Designing a nanobody against ParE

A binder at this site had to cover greasy helix surfaces, accommodate the charged groups among them and meet a strand whose backbone offered hydrogen bonds. Burying a polar group strips it of water, so the chemical problem was to cover the nonpolar surface without leaving polar atoms unpartnered. The target was the plasmid stabilization system protein ParE from Myxococcia, and the binder was a 125-residue nanobody.

Target sequence: MIHLELHPGAAQEVDAIIDWYEDQREGLGAEFLAQLRRDLQSITENPRTNPPWPGARTRALDVRRFIMERFPFVLPYVMREDLVVVLAIAHVRRRPGYWLERAKPPRRR

Starting nanobody: DVQLVESGGGLVQPGGSLRLSCAASGRLFGLHGMGWFRQAPGKAREFVVAIEFNDTTHDAVSLEGRFTISRDNAKNTVYLQINSLRPEDTAVYYCASSIRPTLPDEPSLDEYDYWGQGTLVTVSS

Backbone model:
């Protein structure tokens, strides 16, 4: 069974993106969210088939990417056994890899 | 940040059915895992059913499939259908919301971040 969670930074980005689209047109944020739900479901169905994020650091962390339908975002994620952690809802024009620190496990003692 | 309001509780006869509703606030409802719990007098709150963001459901094995969860993302509402009501189903029923889109089988109370105030279901003869 595949579990999925959003890194807190990714969750904050969803909220900000919805605000931005609602400022452009009423209901567009809801359309973005509906598409995001479908894309997240697609990741959970086949989490190991999506291509890796290019680059030495991202390959070392086994970061994979899913390109969002309809909207200009990419979803970098990692697998921890059967857990998918979505690191960001990254606009294609943002600096690649700004989310890399999110790929590290939470600190423990 | 998320408010949950349950409704639909009341007095019902054994063998009857009841549908509870939970109205949720918040724009991220469609990404949350949702659940129903119940607490009978003098007992601990216990898991009943849960639904994930993609409509995958989990139910407590001890309840033998008499409890069905569903959701309507357009209305930000979660439902609990209770069939074949028995006196031991008498409890306060709570709606709960998790910021996590997926949930373990039989989630514990700690999996949920927001809780409603509950709605009382009484099954009597």
């Amino acid at each position: 069974m595949i579990h999925l969670e959003l890194h807190p930074g990714a969750a904050q980005e969803v909220d900000a993106i919805i605000d931005w689209y609602e400022d452009q047109r009423e209901g567009l944020g809801a359309e973005f969210l509906a598409q995001l739900r479908r894309d997240l479901q697609s990741i959970t169905e086949n989490p190991r088939t999506n291509p890796p994020w290019p680059g030495a650091r991202t390959r070392a962390l086994d970061v994979r990417r899913f390109i969002m339908e309809r909207f200009p975002f990419v979803l970098p994620y990692v697998m921890r056994e059967d857990l998918v952690v979505v690191l960001a809802i990254a606009h294609v024009r943002r600096r690649p890899g700004y989310w890399l620190e999110r790929a590290k496990p939470p600190r423990r003692r | 940040d998320v408010q949950l309001v349950e409704s639909g509780g009341g007095l019902v006869q054994p063998g009857g059915s009841l549908r509870l509703s939970c109205a949720a606030s918040g724009r991220l409802f469609g990404l949350h895992g949702m659940g129903w719990f119940r607490q009978a007098p003098g007992k601990a709150r216990e898991f009943v059913v849960a639904i994930e963001f993609n409509d995958t459901t989990h139910d407590a094995v001890s309840l033998e499939g008499r409890f069905t969860i569903s959701r309507d993302n357009a209305k930000n509402t979660v439902y609990l259908q209770i069939n074949s009501l028995r006196p031991e189903d008498t409890a306060v029923y709570y709606c709960a919301s998790s910021i996590r889109p997926t949930l373990p089988d039989e989630p514990s109370l700690d999996e949920y971040d927001y809780w409603g105030q509950g709605t009382l279901v009484t099954v009597s003869s």

All structures and effects described here came from computation, and none was measured in an experiment. Numbering runs sequentially along each chain, rather than by an antibody convention. Each mutant was made from the current lead, initially the starting nanobody, and compared with it. Mutations always refer to the binder.

Mutant 1. Glycine 30 to leucine in CDR1 was paired with phenylalanine 53 to valine in CDR2. Gly30 had grazed the target's Arg37, while Phe53 had rested against its Leu40 and Gln41. Predicted binding was far weaker than that of the current lead, and no reliable complex emerged. Crowding at 30 or lost surface at 53 could have been responsible.

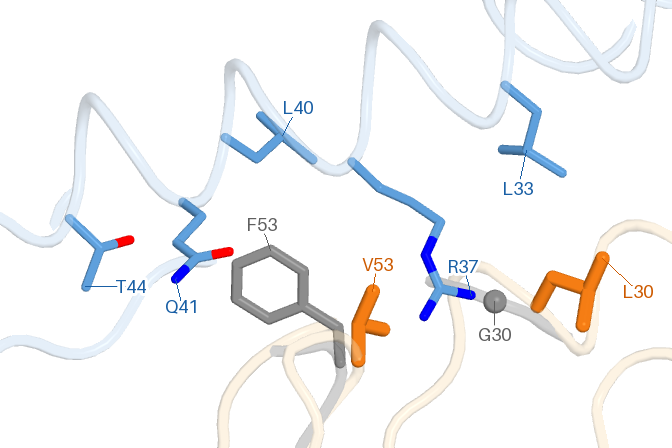
Glycine 30 to leucine and phenylalanine 53 to valine near target Arg37, Leu40 and Gln41, with old side chains gray, new ones orange and target residues blue. The close-ups each come from a single predicted structure, whose polar contacts are dashed; the text counts only contacts that most of the models share.

Mutant 2. Arginine 27 to threonine in CDR1 accompanied proline 104 to valine in CDR3. Arg27 had formed salt bridges with the target's Asp15 and Asp19 and leaned on its Ile18; Pro104 had brushed its His3. The pair made for a much worse predicted binder, with no dependable placement. Threonine may have been too short to reach the aspartates, though the proline's loss could also have mattered.

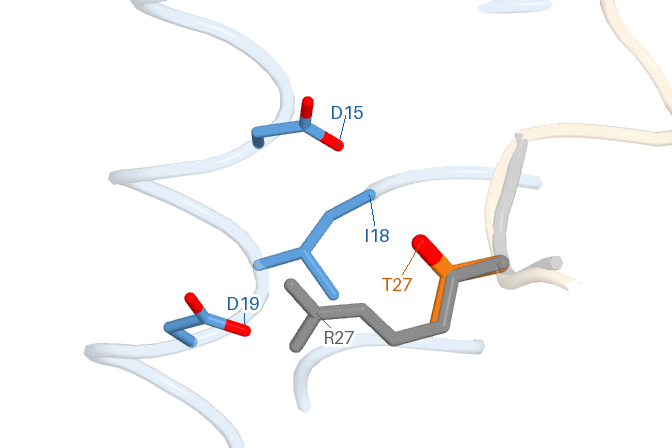
Arginine 27 to threonine beside target Asp15, Ile18 and Asp19.

Mutant 3. CDR3 received proline 101 to methionine, threonine 102 to leucine and aspartate 105 to serine. Pro101 had touched the target's Leu4, Thr102 had contacted its His3 and Leu4 and hydrogen-bonded to the Leu4 backbone, and Asp105 had skimmed its Met1. Following these mutations, the binder was expected to hold far less tightly. Its position became uncertain, perhaps because the loop no longer matched the strand.

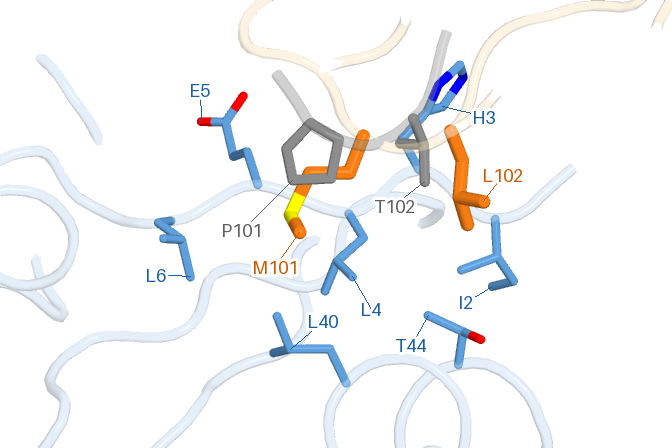
Proline 101 to methionine and threonine 102 to leucine near target His3, Leu4 and Glu5.

Mutant 4. Leucine 28 to valine shortened a CDR1 side chain that lay against the target's Val14. Affinity was estimated to be lower than the current lead's. Valine kept that contact, but with one carbon fewer it probably covered the helix less fully.

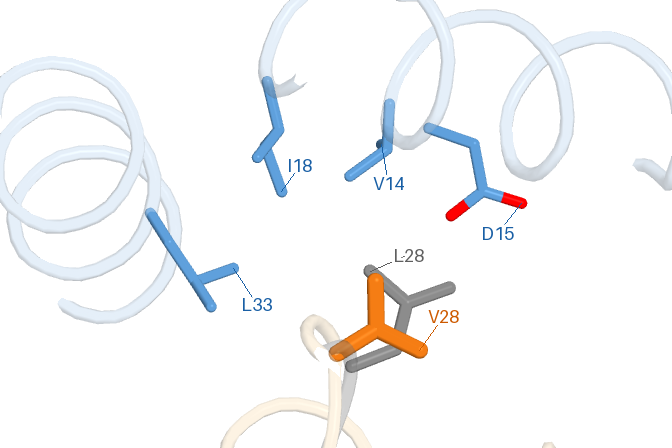
Leucine 28 to valine near target Val14, Asp15 and Ile18.

Mutant 5. Glycine 30 to serine and proline 101 to isoleucine altered residues that had, respectively, grazed the target's Arg37 and touched its Leu4. The binder was predicted to be much less able to bind, and could not be placed with confidence. Glycine permits unusual backbone angles and proline restricts them, so either mutation might have reshaped a loop.

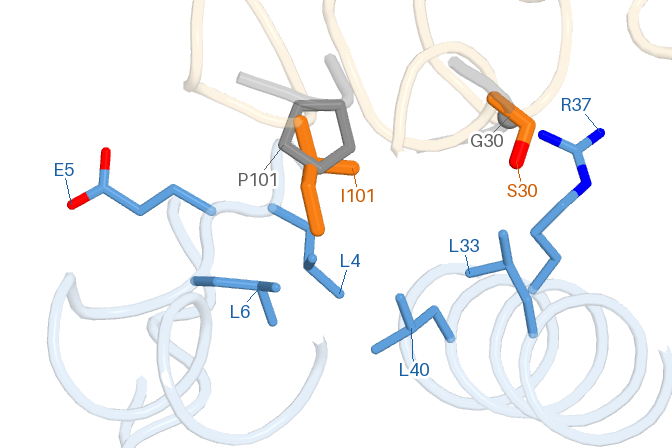
Glycine 30 to serine and proline 101 to isoleucine near target Leu4 and Arg37.

Mutant 6. Phenylalanine 53 to histidine changed the ring lying on the target's Leu40 and Gln41. In predicted binding, this was a large step backward, leaving no credible complex. A smaller, more polar ring was presumably a poor cover for the leucine.

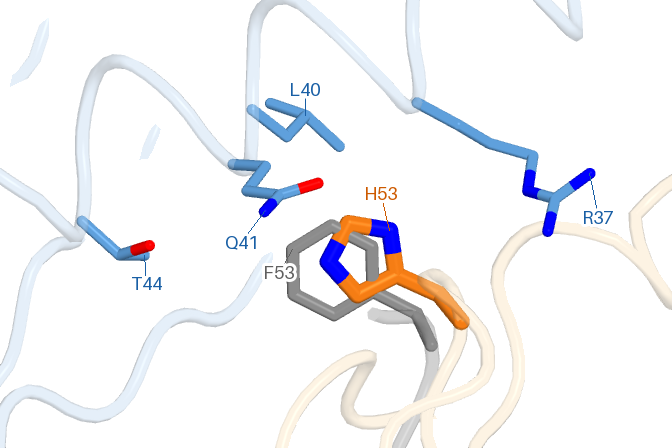
Phenylalanine 53 to histidine near target Leu40 and Gln41.

Mutant 7. Threonine 102 to leucine was tested alone, at the residue that contacted the target's His3 and hydrogen-bonded to its Leu4 backbone. Computed binding was far weaker than the current lead's, with no trustworthy arrangement. Leucine lacks a hydroxyl, so the strand probably lost a partner. This mutation could have sufficed to explain mutant 3.

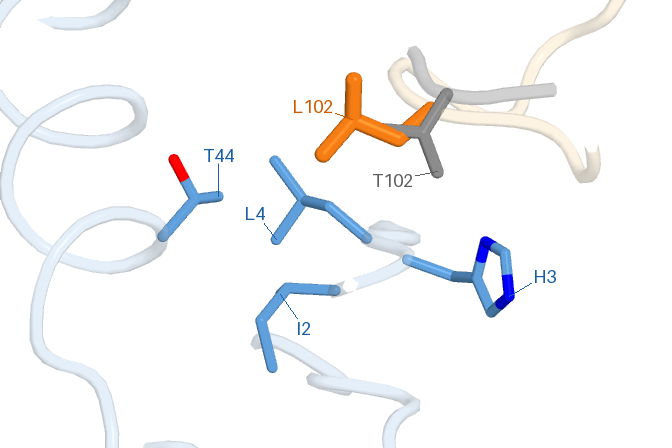
Threonine 102 to leucine beside target His3 and Leu4.

Mutant 8. Glycine 30 to arginine, arginine 100 to asparagine and proline 104 to glutamate came together. Arg100 had formed a salt bridge with the target's Glu5, while Gly30 and Pro104 had lightly touched its Arg37 and His3. The combination made for a far worse modelled binder, without a settled position. It removed an ion pair and may have brought like charges together near Arg37 and Glu5.

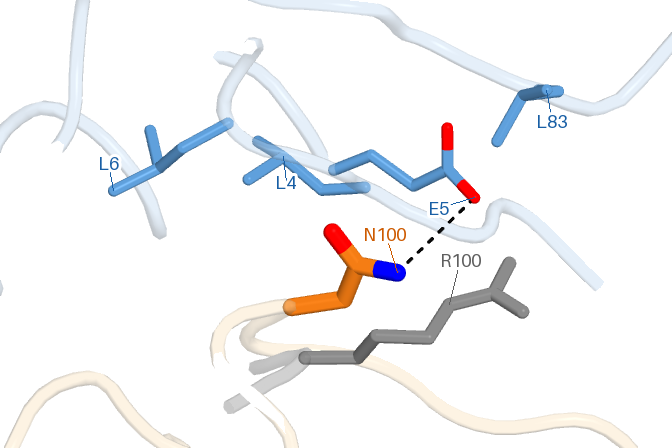
Arginine 100 to asparagine near target Leu4, Glu5 and Leu6.

Mutant 9. Leucine 31 to valine in CDR1 joined threonine 102 to asparagine. Leu31 had nestled against the target's Leu33 and Arg37, and Thr102 had bonded to its Leu4 backbone. Afterwards the binder was expected to hold much less tightly, and no reliable complex formed. Valine may have left a gap, or asparagine may have presented its polar group at the wrong distance.

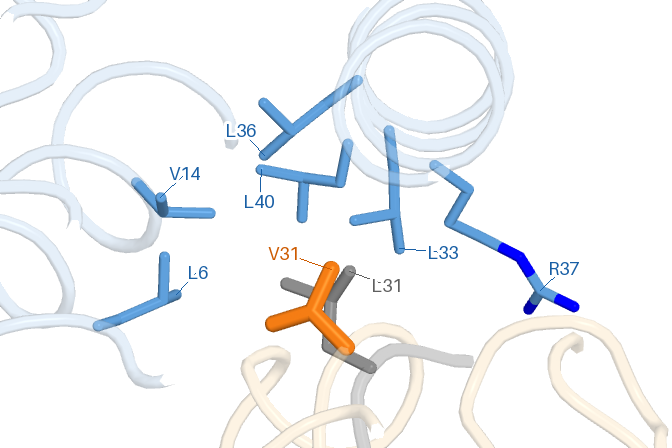
Leucine 31 to valine near target Val14, Leu33 and Arg37.

Mutant 10. Leucine 31 to phenylalanine enlarged the side chain against the target's Leu33 and Arg37. Estimated affinity fell far below the current lead's, and the placement was unreliable. Both residues are nonpolar, which suggested that this spot demanded leucine's particular size and shape.

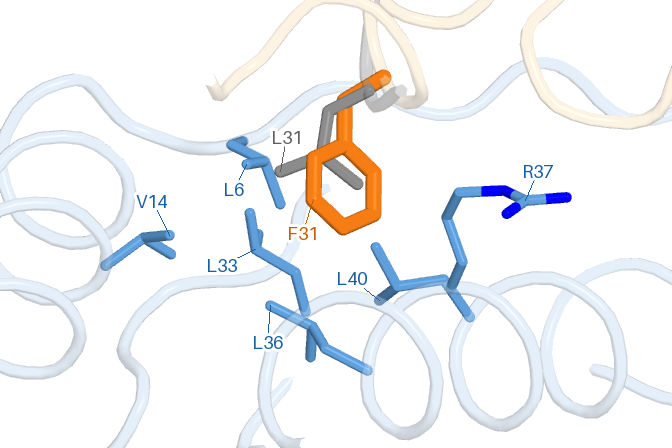
Leucine 31 to phenylalanine near target Val14, Leu33 and Arg37.

Mutant 11. Arginine 27 to histidine was combined with phenylalanine 53 to tryptophan. Arg27 had engaged the target's Asp15, Ile18 and Asp19, and Phe53 its Leu40 and Gln41. The binder was predicted to be better able to bind, and this mutant became the current lead. His27 lay against the target's Asp15 and Ile18 and hydrogen-bonded to Asp19. Trp53 kept the old contacts, added the target's Leu4 and Arg37, and made a backbone hydrogen bond with Arg37. Binder Leu28 gained the target's Ala11, while binder Leu31, Asn54 and Thr102 stopped packing against its Arg37, Gln41 and Leu4, respectively. The broader ring plausibly helped by spanning helix and strand, but neither mutation could take sole credit.

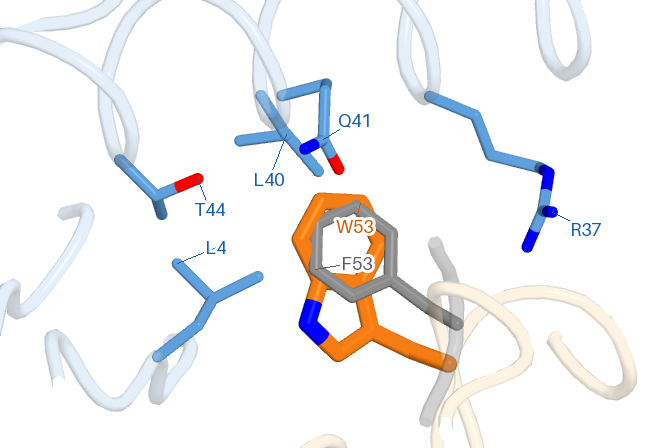
Phenylalanine 53 to tryptophan among target Leu4, Arg37, Leu40 and Gln41.

Mutant 12. Proline 107 to aspartate altered a CDR3 residue with no persistent target contact. In predicted binding it was an improvement, and it was carried forward. Asp107 made no lasting contact either, so the contacts did not explain the gain.

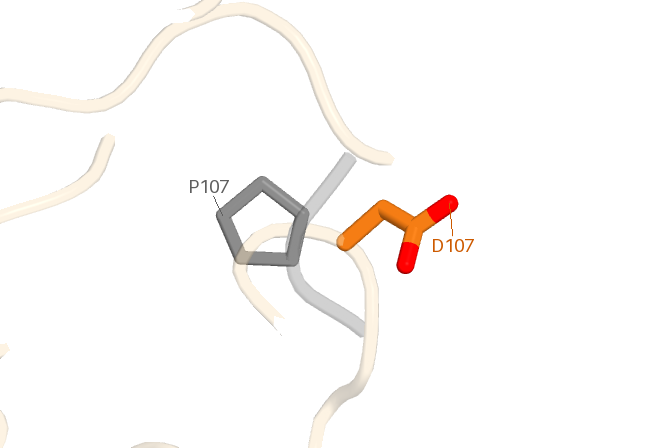
Proline 107 to aspartate, with no target residue close enough to draw.

Mutant 13. Aspartate 55 to glycine in CDR2 came with isoleucine 99 to alanine and proline 104 to arginine in CDR3. None of the old residues steadily touched the target in the current lead. Computed binding was stronger, and all three mutations were kept. Arg104 formed a salt bridge with the target's Glu5, while Gly55 and Ala99 remained without steady contacts. The ion pair was a plausible cause, though it was not tested separately.

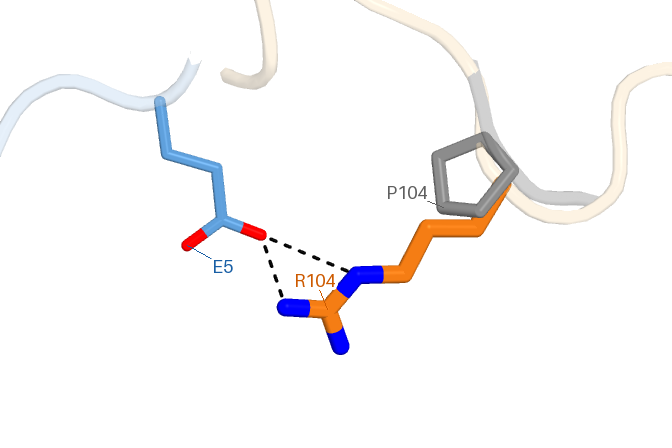
Proline 104 to arginine beside target Glu5.

Mutant 14. Histidine 27 to arginine and glycine 33 to alanine in CDR1 joined proline 101 to alanine. His27 had engaged the target's Asp15, Ile18 and Asp19, Pro101 had touched its Leu4, and Gly33 had no steady partner. These made for a much worse predicted binder. Arg27 retained the target's Ile18 and formed a salt bridge with Asp19, Ala101 still met Leu4, and Ala33 gained nothing. Binder Thr102 added a hydrogen bond to the target's His3, but binder Leu31 lost its contact with the target's Val14, hinting that CDR1 had shifted.

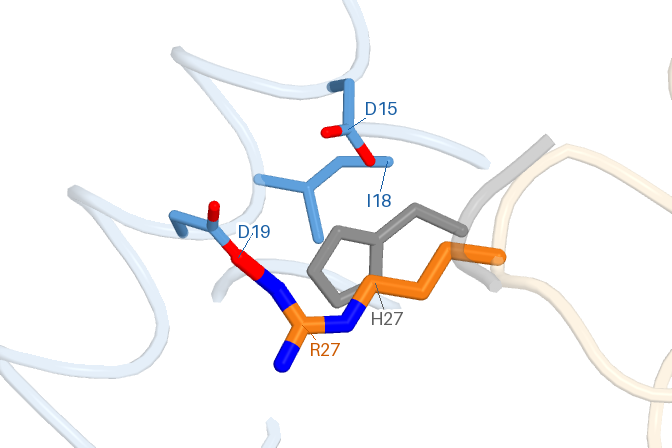
Histidine 27 to arginine beside target Asp15, Ile18 and Asp19.

Mutant 15. Histidine 27 to arginine was tested alone, replacing the ring that lay on the target's Asp15 and Ile18 and bonded to Asp19. The binder was expected to hold far less tightly. Arg27 regained both salt bridges and touched Ile18, yet binder Leu31 again lost the target's Val14. In this background, the compact ring probably let the loop seat better, outweighing the charge pairing.

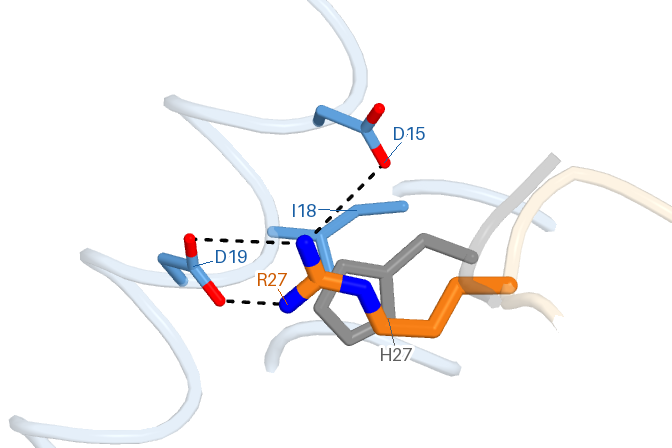
Histidine 27 to arginine, as a single mutation, near target Asp15, Ile18 and Asp19.

Mutant 16. Glycine 30 to serine accompanied threonine 102 to tyrosine. Gly30 had made a backbone hydrogen bond with the target's Arg37. Thr102 had touched the target's His3 and bonded to its Leu4 backbone through both main chain and side chain. Affinity was estimated to be far below the current lead's. Ser30 kept its bond and added packing against Arg37, but Tyr102 retained only His3, and binder Leu31 lost the target's Val14. The broken strand bonds were a likely cause, although serine may have contributed.

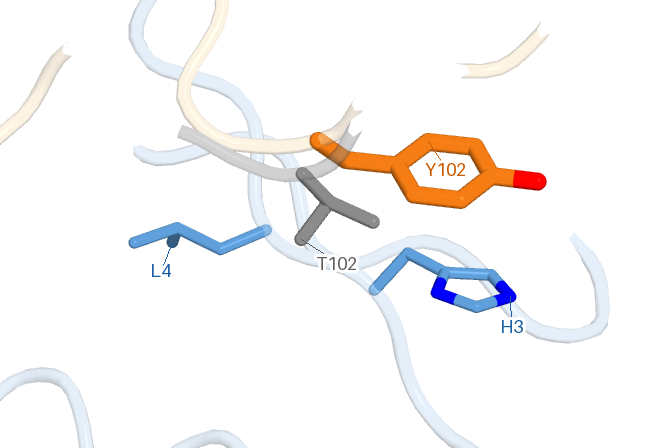
Threonine 102 to tyrosine beside target His3 and Leu4.

Mutant 17. CDR1 received histidine 27 to tyrosine, glycine 30 to tyrosine and leucine 31 to isoleucine. His27 had engaged the target's Asp15, Ile18 and Asp19, Gly30 had bonded to its Arg37, and Leu31 had lain against its Leu6, Val14 and Leu33. The binder was predicted to be far less able to bind, and no convincing complex emerged. Two bulky rings and altered branching may have overcrowded the loop.

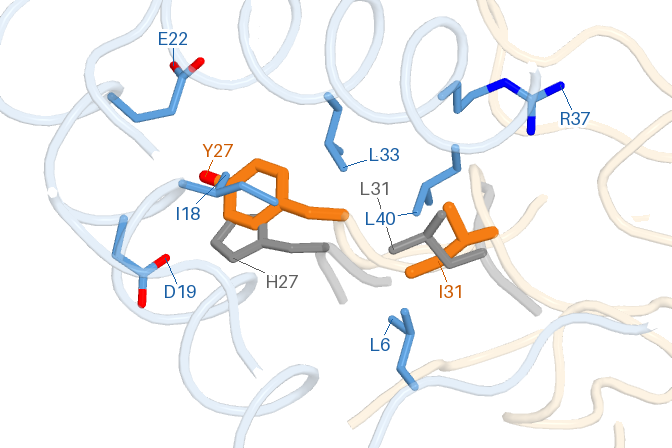
Histidine 27 to tyrosine and leucine 31 to isoleucine near target Leu6, Ile18, Asp19 and Leu33.

The best design was mutant 13, carrying His27, Trp53, Gly55, Ala99, Arg104 and Asp107. Its interface was modelled with confidence, and its predicted binding was far better than the starting nanobody's.

Final sequence: DVQLVESGGGLVQPGGSLRLSCAASGHLFGLHGMGWFRQAPGKAREFVVAIEWNGTTHDAVSLEGRFTISRDNAKNTVYLQINSLRPEDTAVYYCASSARPTLRDEDSLDEYDYWGQGTLVTVSS

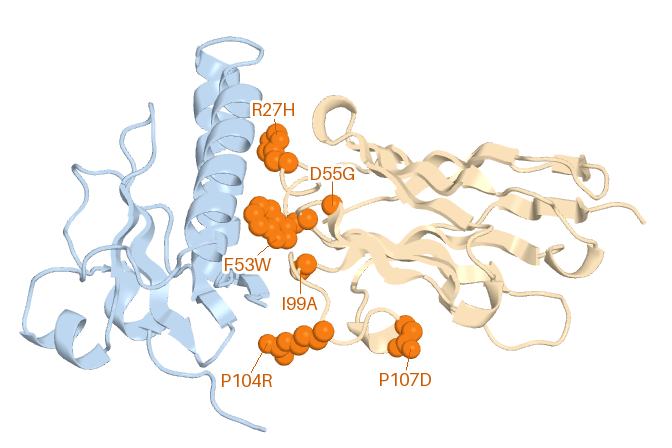
The whole final complex, with the target pale blue, the binder pale orange and side chains that differ from the start as orange spheres.

The predictions favored close nonpolar packing bordered by well-placed polar groups. In CDR1, that meant histidine at 27 for the target's Asp15, Ile18 and Asp19, leucine at 28 for its Ala11 and Val14, and leucine at 31 for its Leu6, Val14 and Leu33. In CDR2, they favored a large aromatic at 53, with tryptophan reaching the target's Leu4, Arg37, Leu40 and Gln41. In CDR3, threonine at 102 bonded to the target's Leu4 backbone, and arginine at 104 paired with its Glu5. Aspartate at 107 helped for reasons the contacts left open. Gly30 and Pro101 seemed worth keeping, although neither was mutated alone. The predictions argued against shortening Leu28, reshaping Leu31, placing a small or polar residue at 53, replacing Thr102, or restoring arginine at 27 merely for its salt bridges.